Side-chain replacements in a nanobody against a phosphopantetheine attachment site

The target is a phosphopantetheine attachment site from Thermomonosporaceae.

Target sequence: MTRSETISHDELQSWLLDRIAFYLDRPAENIDPAVELARYGVDSVYAISIISDIEDHLQVEVDVAEARRRETVTDLTDYLLDLVA

Starting nanobody, numbered sequentially along the chain: EVQLVESGGGLVQPGGSLRLSCAASGFTFSIRRLSWVRQAPGKGLEWVATISLRRGNTDYVDSVKGRFTISRDNAKKSLYLQMNSLRAEDTAVYYCAKIHSGRPGGLSRGQGTLVTVSS

Here is the predicted structure of the unmutated complex.
């Protein structure tokens, strides 16, 4: 099934929220995908860890500077979907 | 298992240069992303620079942009950090790191190499 092999916005966003929640040690439902990630206190090492997780999950190399410019989970999800489309 | 060994640290005057090296063993040259991180005295770990395997995508913390250059030689399984225009604020133990996918705060790093920038 071609659809089942393509990750949706909702699936990717939920996955990203789970990964960020894991690094912050808090429930994913406490992370608003529309709020700037800086407000949750994601440090620089965790940011690179998240990017590394994305690269392994999607099997792509991510432009770190472009990914770091995305301020919210929603913005990052949009960028990543465009990257793998 | 992965082993990373950093070298090239030392005492240098402000404005000076150093080149750090990292020898990697116990894994293939296909490690997707390698990084330099540092820890200044009494501070937490700070990411400094990263480089990807295939495209050589790099990024740097703002405080070192234009002064530091990360590079890798995949054939030699080596990572480098060229540090120019060194400042007192760059004093730290520098670590070569493979940041582990899927693990919170996880990284494989070596013992580190001390860089001291002082008159």
């Amino acid at each position: 099934m071609t659809r089942s092999e393509t990750i949706s916005h909702d699936e990717l966003q939920s996955w990203l929220l789970d990964r960020i929640a894991f690094y912050l040690d808090r429930p994913a439902e406490n992370i608003d995908p529309a709020v700037e990630l800086a407000r949750y206190g994601v440090d620089s090492v965790y940011a690179i860890s998240i990017i590394s997780d994305i690269e392994d999950h999607l099997q792509v190399e991510v432009d770190v500077a472009e990914a770091r410019r995305r301020e919210t989970v929603t913005d990052l999800t949009d960028y990543l979907l465009d990257l793998v489309a | 298992e992965v082993q990373l060994v950093e070298s090239g640290g030392g005492l240098v005057q402000p404005g000076g240069s150093l080149r750090l090296s990292c020898a990697a063993s116990g894994f293939t040259f296909s490690i997707r992303r390698l990084s330099w991180v540092r820890q200044a005295p009494g501070k937490g770990l700070e990411w400094v620079a990263t480089i990807s395997l295939r495209r050589g995508n790099t990024d740097y913390v703002d405080s070192v942009k234009g002064r530091f250059t990360i590079s890798r030689d995949n054939a030699k399984k080596s990572l480098y950090l060229q540090m120019n225009s060194l400042r007192a604020e760059d004093t730290a133990v520098y670590y070569c790191a493979k940041i582990h996918s899927g693990r919170p705060g996880g990284l494989s790093r070596g013992q580190g190499t001390l860089v001291t920038v002082s008159s």

All structures and binding changes described here are computed predictions, not measurements.

Step 1. The binder replacements R33N and S101N are predicted to destabilize the complex severely. In the starting design, R33 forms a salt bridge with target E55 and a hydrogen bond to the backbone of target V62, while S101 lies against target D53 and bonds to D56. The variant cannot be placed reliably, and the effects of its two replacements cannot be separated. The starting design remains the reference, the best design so far.

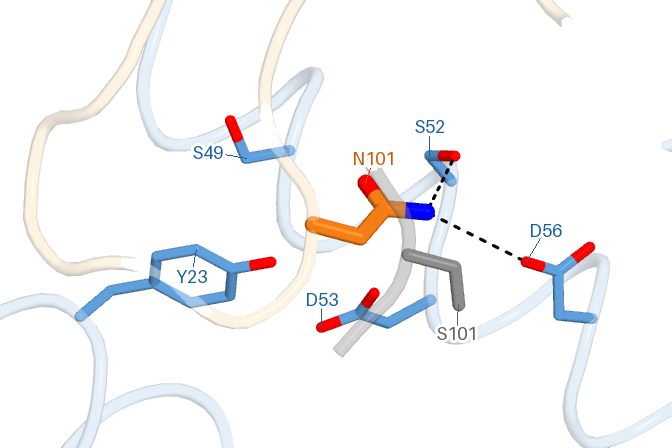
S101N beside target Y23, S49, S52, D53 and D56, with the old side chain gray, the new one orange and target residues blue. These views use one predicted model apiece and draw its polar contacts as dashes; the text follows the consensus of the predictions, so the two can differ.

Step 2. R33H, N57D and S101G together come out ahead in the prediction and become the new reference. H33 exchanges the arginine's contacts for hydrogen bonds to target S52 and E55. D57 loses the asparagine's hydrogen bonds and brings negative charge near target E61 and D63, normally a cost. G101 only grazes the target, but the backbone of binder I99 gains a bond to target S52. Removing the side chain at 101 may let CDR3 settle against the helix, though no single replacement can take the credit.

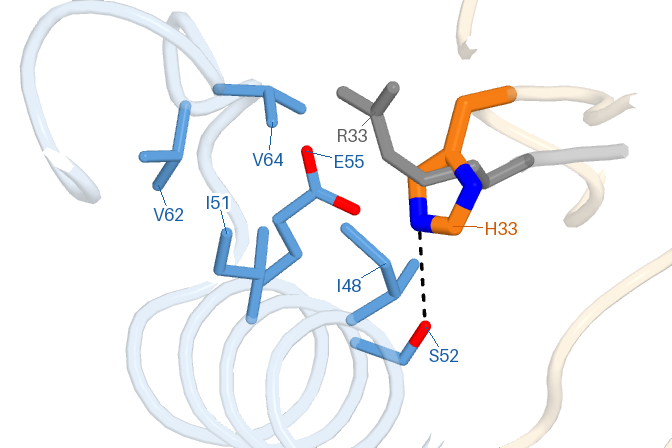
R33H among target I48, S52, E55, V62 and V64.

Step 3. With G102H and R103I, the design ranks worse, and the pair is dropped. Binder position 102 keeps its backbone bonds to target Y23 and D53, position 103 stays at the fringe, and binder P104 even gains contact with target Y46. These contacts do not explain the decline.

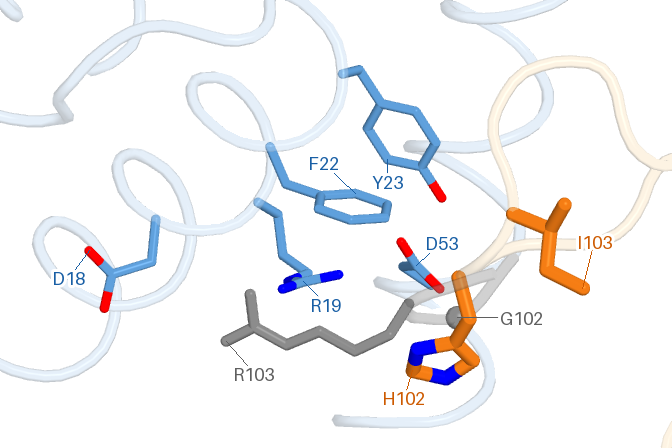
G102H and R103I near target R19, F22, Y23 and D53.

Step 4. F29S and R103D are predicted to boost binding, and both enter the reference. Binder position 29 has no persistent target contact in either form. R103 only brushes target R19 and F22, whereas D103 rests against F22. Removing a positive charge near R19 may also help, although a contribution from F29S cannot be excluded.

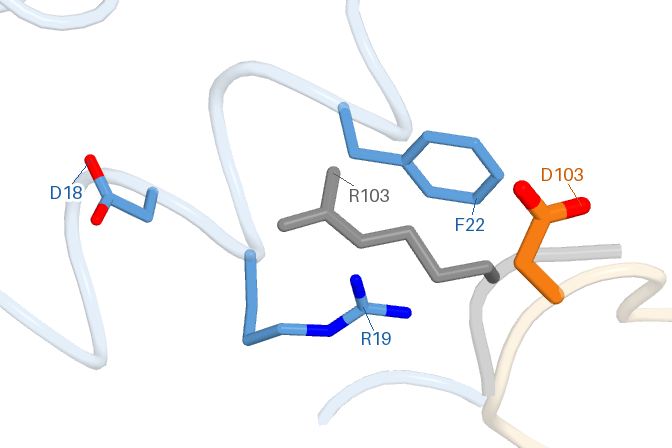
R103D with target D18, R19 and F22.

Step 5. The combination of D57N, G101S and D103H comes out behind in the prediction and is set aside. N57 regains its hydrogen bond to target D63, and S101 its bond to target D56, while H103 gives up the packing on target F22. Restored hydrogen bonds thus do not guarantee a better rank, and the responsible replacement is not isolated.

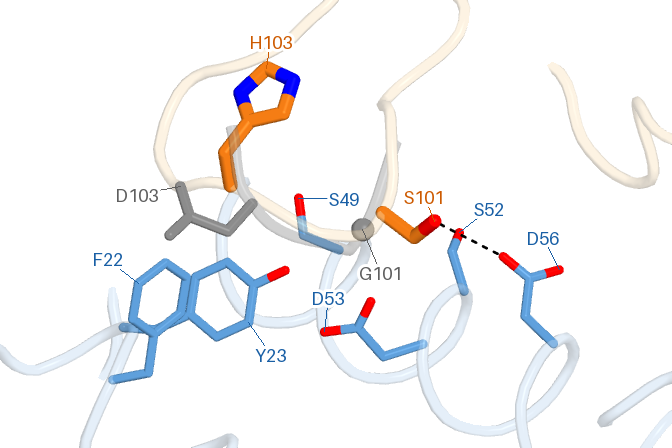
G101S and D103H alongside target F22, Y23, S49, S52, D53 and D56.

Step 6. S35K, D57E and I99L are predicted to diminish binding greatly, so the reference stands. There, binder I99 nestles against target V45, I48 and S49. The variant docks differently: L99 meets target R19 and D53, K35 pairs with target D53, and E57 lies on target I48. A long, charged lysine may fit poorly where binder S35 borders the hydrophobic I48.

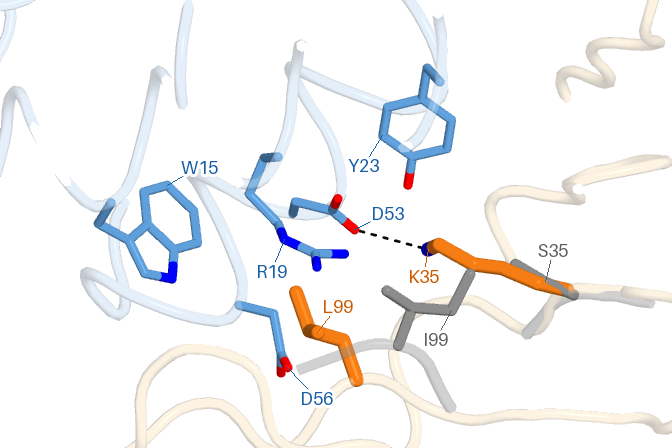
I99L and S35K near target W15, R19, Y23 and D53, with the reference binder superimposed on the variant's pose.

Step 7. R54E with G101N ranks far worse and is discarded. E54 places a negative charge beside target E61. N101 forms hydrogen bonds to target D53 and D56, but binder W47 loses its bond to target S44 and its packing on V45, and binder H33 loses its bond to target S52. Charge repulsion, or extra bulk at 101 shifting the binder, could outweigh the local gains.

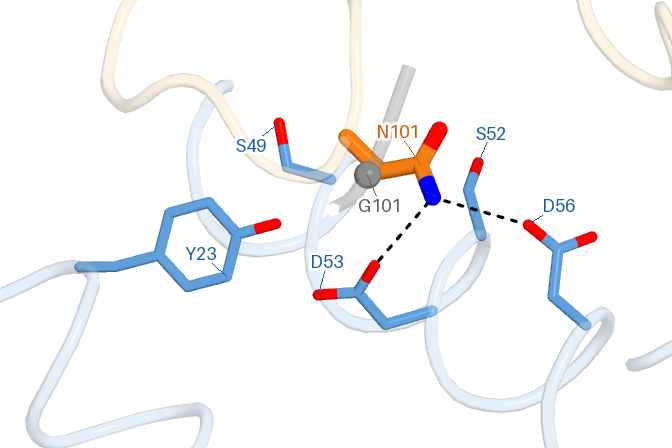
G101N facing target Y23, S49, S52, D53 and D56.

Step 8. Pairing S35K with I99F is predicted to be very harmful, and neither is kept. The binder again adopts another orientation, with K35 bonded to target Y23 and D53, and F99 against target W15, R19 and D53. Both reoriented variants introduce K35 and remove I99, so either change could be what displaces the binder.

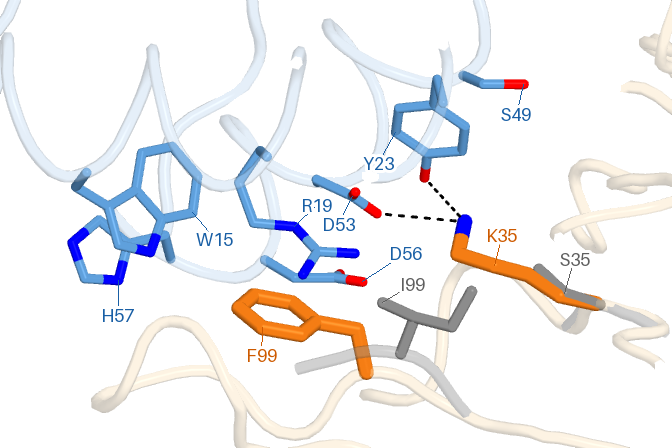
I99F and S35K near target W15, R19, Y23 and D53, with the reference binder overlaid on the variant's pose.

Step 9. D59E alone is predicted to stabilize the complex and joins the reference. Like the aspartate, E59 contacts target V64 and A65 and forms a salt bridge with R68, but it also lies along that arginine. The backbone of binder Y60 gains a bond to R68, and binder H33 trades its bond to target S52 for one to the V62 backbone. One extra methylene apparently improves the fit enough to tolerate the positive charge of binder K65, now near R68.

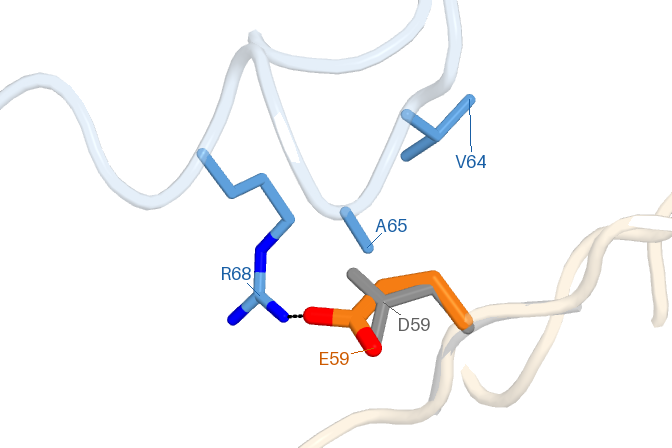
D59E next to target V64, A65 and R68.

Step 10. G101K falls far behind in the prediction and is rejected. No dependable binding orientation emerges. Lysine might seem suited to the nearby target D53 and D56, but G101 skims the helix at target S49, S52 and D53, probably leaving too little room for a long side chain.

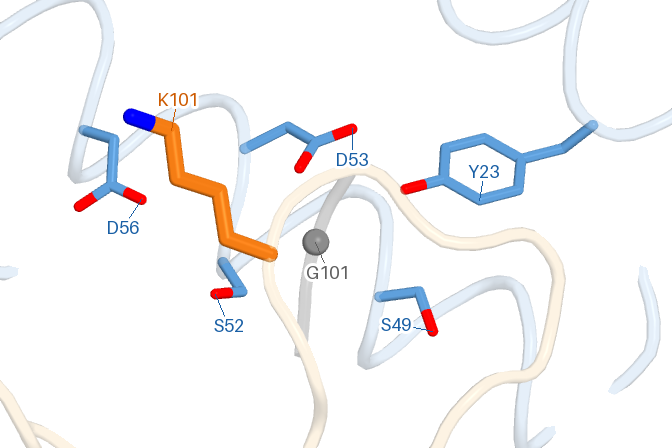
G101K with target Y23, S49, S52, D53 and D56.

Step 11. G101A and P104A are predicted to diminish binding, leaving the reference unchanged. A101 adds contact with target S52 and D53, while A104 loses the proline's packing against target F22 and Y46. Proline rings sit well on aromatic faces, so that loss is a plausible cause, as is crowding by the new methyl group at 101.

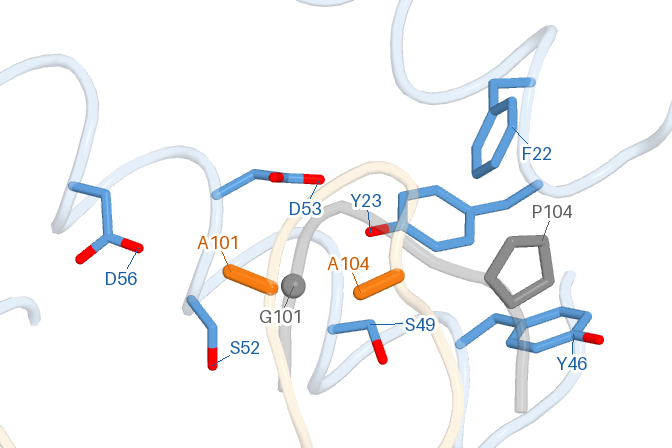
G101A and P104A among target F22, Y23, Y46, S52 and D53.

Step 12. R32S ranks worse and is not retained. Binder R32 stretches across target E55 and E61 and forms a salt bridge with D56, whereas serine offers just a hydrogen bond to E55. This acidic patch appears to favor a side chain with both reach and positive charge.

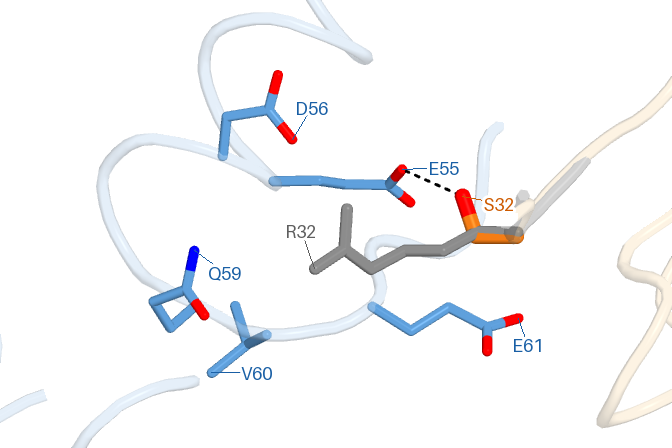
R32S near target E55, D56, Q59, V60 and E61.

Step 13. Together, T50I, E59L and G102T are predicted to destabilize the complex greatly, and all are dropped. The variant has no reliable placement. Leucine cannot reproduce the salt bridge from E59 to target R68. Branched side chains might also crowd target I48 and V64 from position 50, or disturb the backbone bonds at 102, but these effects cannot be separated.

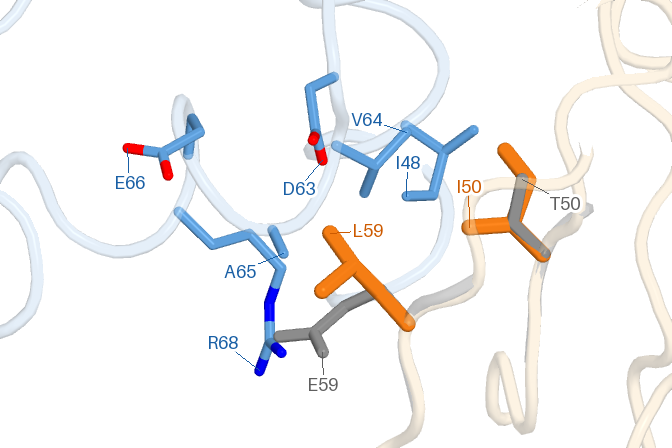
E59L and T50I near target I48, V64, A65 and R68, with the variant superimposed on the reference pose.

Step 14. A variant carrying S52K, T58F and D103I ranks far worse, and the reference holds. Its position on the target is uncertain. In the reference, binder S52 hydrogen-bonds to target E61, while T58 and D103 make only glancing contact. Lysine may be too long for the serine's place despite its complementary charge, though the other replacements may contribute.

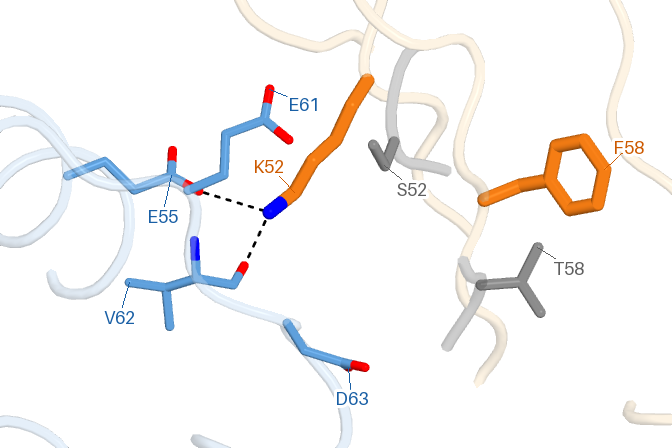
S52K and T58F with target E55, E61, V62 and D63.

Step 15. G101Q is predicted to diminish binding sharply and is discarded. As with lysine, the glycine's light contact with the helix gives way to a complex that cannot be modelled with confidence. Since glutamine is neutral, size is a likelier explanation than charge.

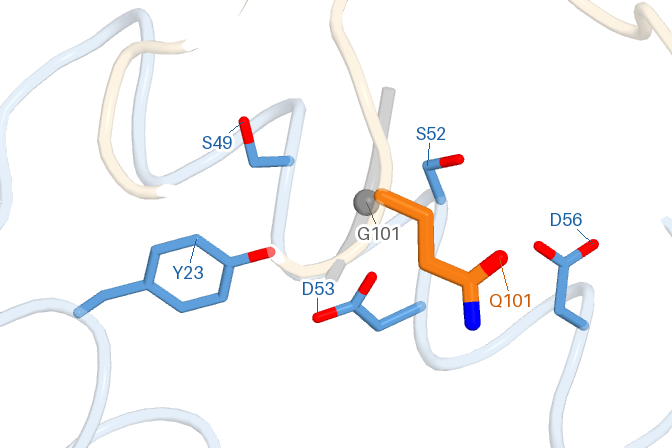
G101Q beside target Y23, S49, S52, D53 and D56.

Step 16. D103H is predicted to be harmless, ranking about level with the reference, which keeps D103. Either side chain only brushes target F22 and Y23, and a new salt bridge from binder R32 to target E55 brings no evident benefit. This suggests that the decline in step 5 owes more to D57N or G101S, although the reference has changed since then.

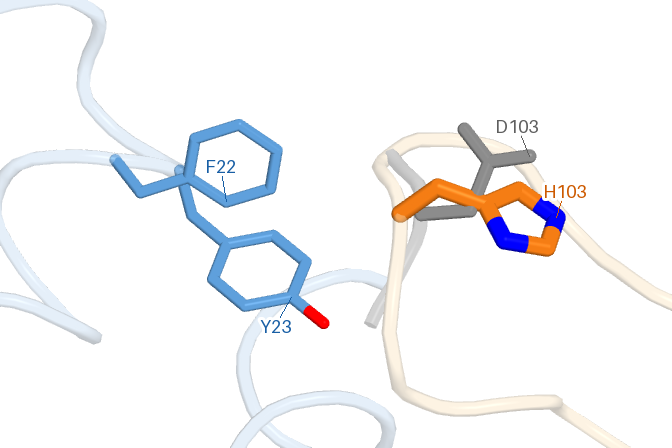
D103H next to target F22 and Y23.

Step 17. R32Y and H33R come out far behind in the prediction and are not adopted. Y32 spreads over target E55, D56, Q59, V60 and E61 but loses the salt bridge to D56, while R33 restores one to E55. Elsewhere, binder R54 exchanges its salt bridge with target E61 for a backbone bond, and binder W47 loses its bond to target S44 and its packing on R68. Since the starting design accommodates R33, the tyrosine or the combination is the likelier cause.

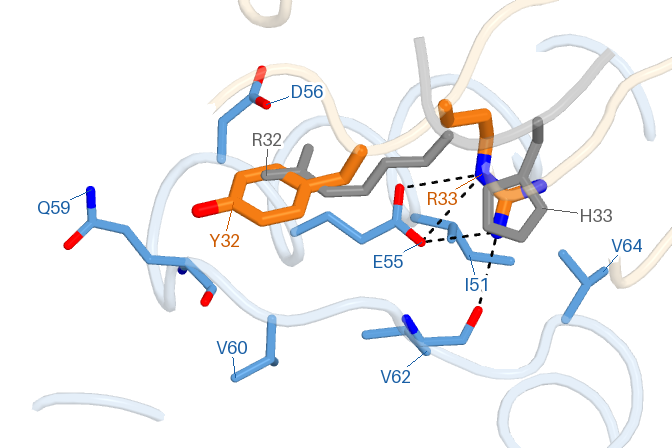
R32Y and H33R among target E55, D56, Q59, V60 and V62.

Step 18. H33Y is predicted to be very harmful, so histidine stays. Binder H33 bonds to target E55 and the backbone of V62, whereas the tyrosine variant finds no well-defined placement. The larger, rigid ring probably cannot meet these partners as a compact histidine or flexible arginine can.

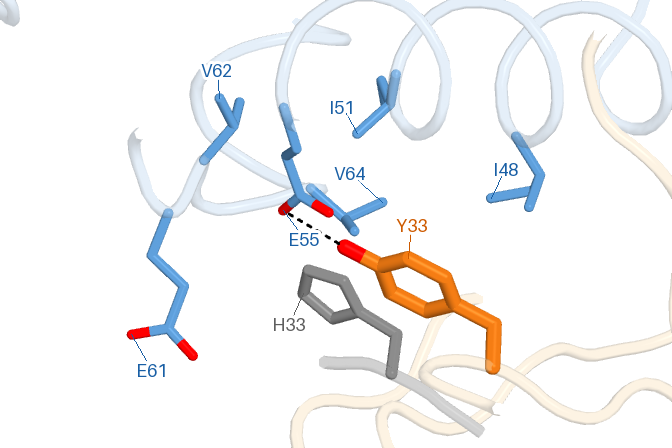
H33Y near target I48, I51, E55, E61, V62 and V64.

The best design is the reference established in step 9, carrying F29S, R33H, N57D, D59E, S101G and R103D. It ranks far better than the starting design, and its interface is predicted with confidence.

Final sequence: EVQLVESGGGLVQPGGSLRLSCAASGFTSSIRHLSWVRQAPGKGLEWVATISLRRGDTEYVDSVKGRFTISRDNAKKSLYLQMNSLRAEDTAVYYCAKIHGGDPGGLSRGQGTLVTVSS

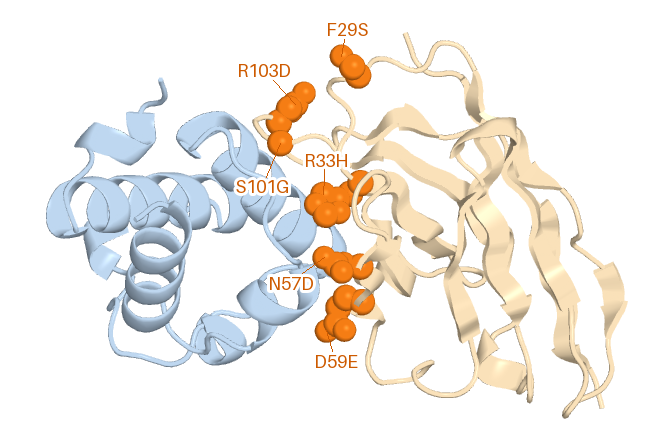
The whole final complex, with the target pale blue, the binder pale orange and side chains that differ from the start as orange spheres.

Against this target, the predictions favor positive charge and hydrogen-bond donors facing the acidic residues E55, D56 and E61. The binder supplies arginine at 32 and 54, histidine at 33 and a small serine at 52, with R55 also resting on E61. Target R68 calls for the opposite charge, and glutamate at binder position 59 serves better than aspartate. Single replacements support the choices at 32, 33 and 59, while the others rest on contacts and combined changes.

The modelled packing is carried by binder W47 and I99, both hydrophobic, on target V45 and I48, and by binder P104 on target F22 and Y46. CDR3 also binds through its backbone, with positions 99, 100 and 102 reaching target S52, S49, Y23 and D53. This close approach appears best served by glycine at 101, with glycine retained at 102. Binder position 103 is more permissive, accepting aspartate or histidine.

The predictions disfavor long side chains at binder position 101, tyrosine at 33 and loss of the arginine at 32. Combinations that put lysine at 35 while replacing I99, an acid at 54, lysine at 52 or leucine at 59 also fare poorly. Preserving the fit of the whole binder appears to matter more than adding a local contact.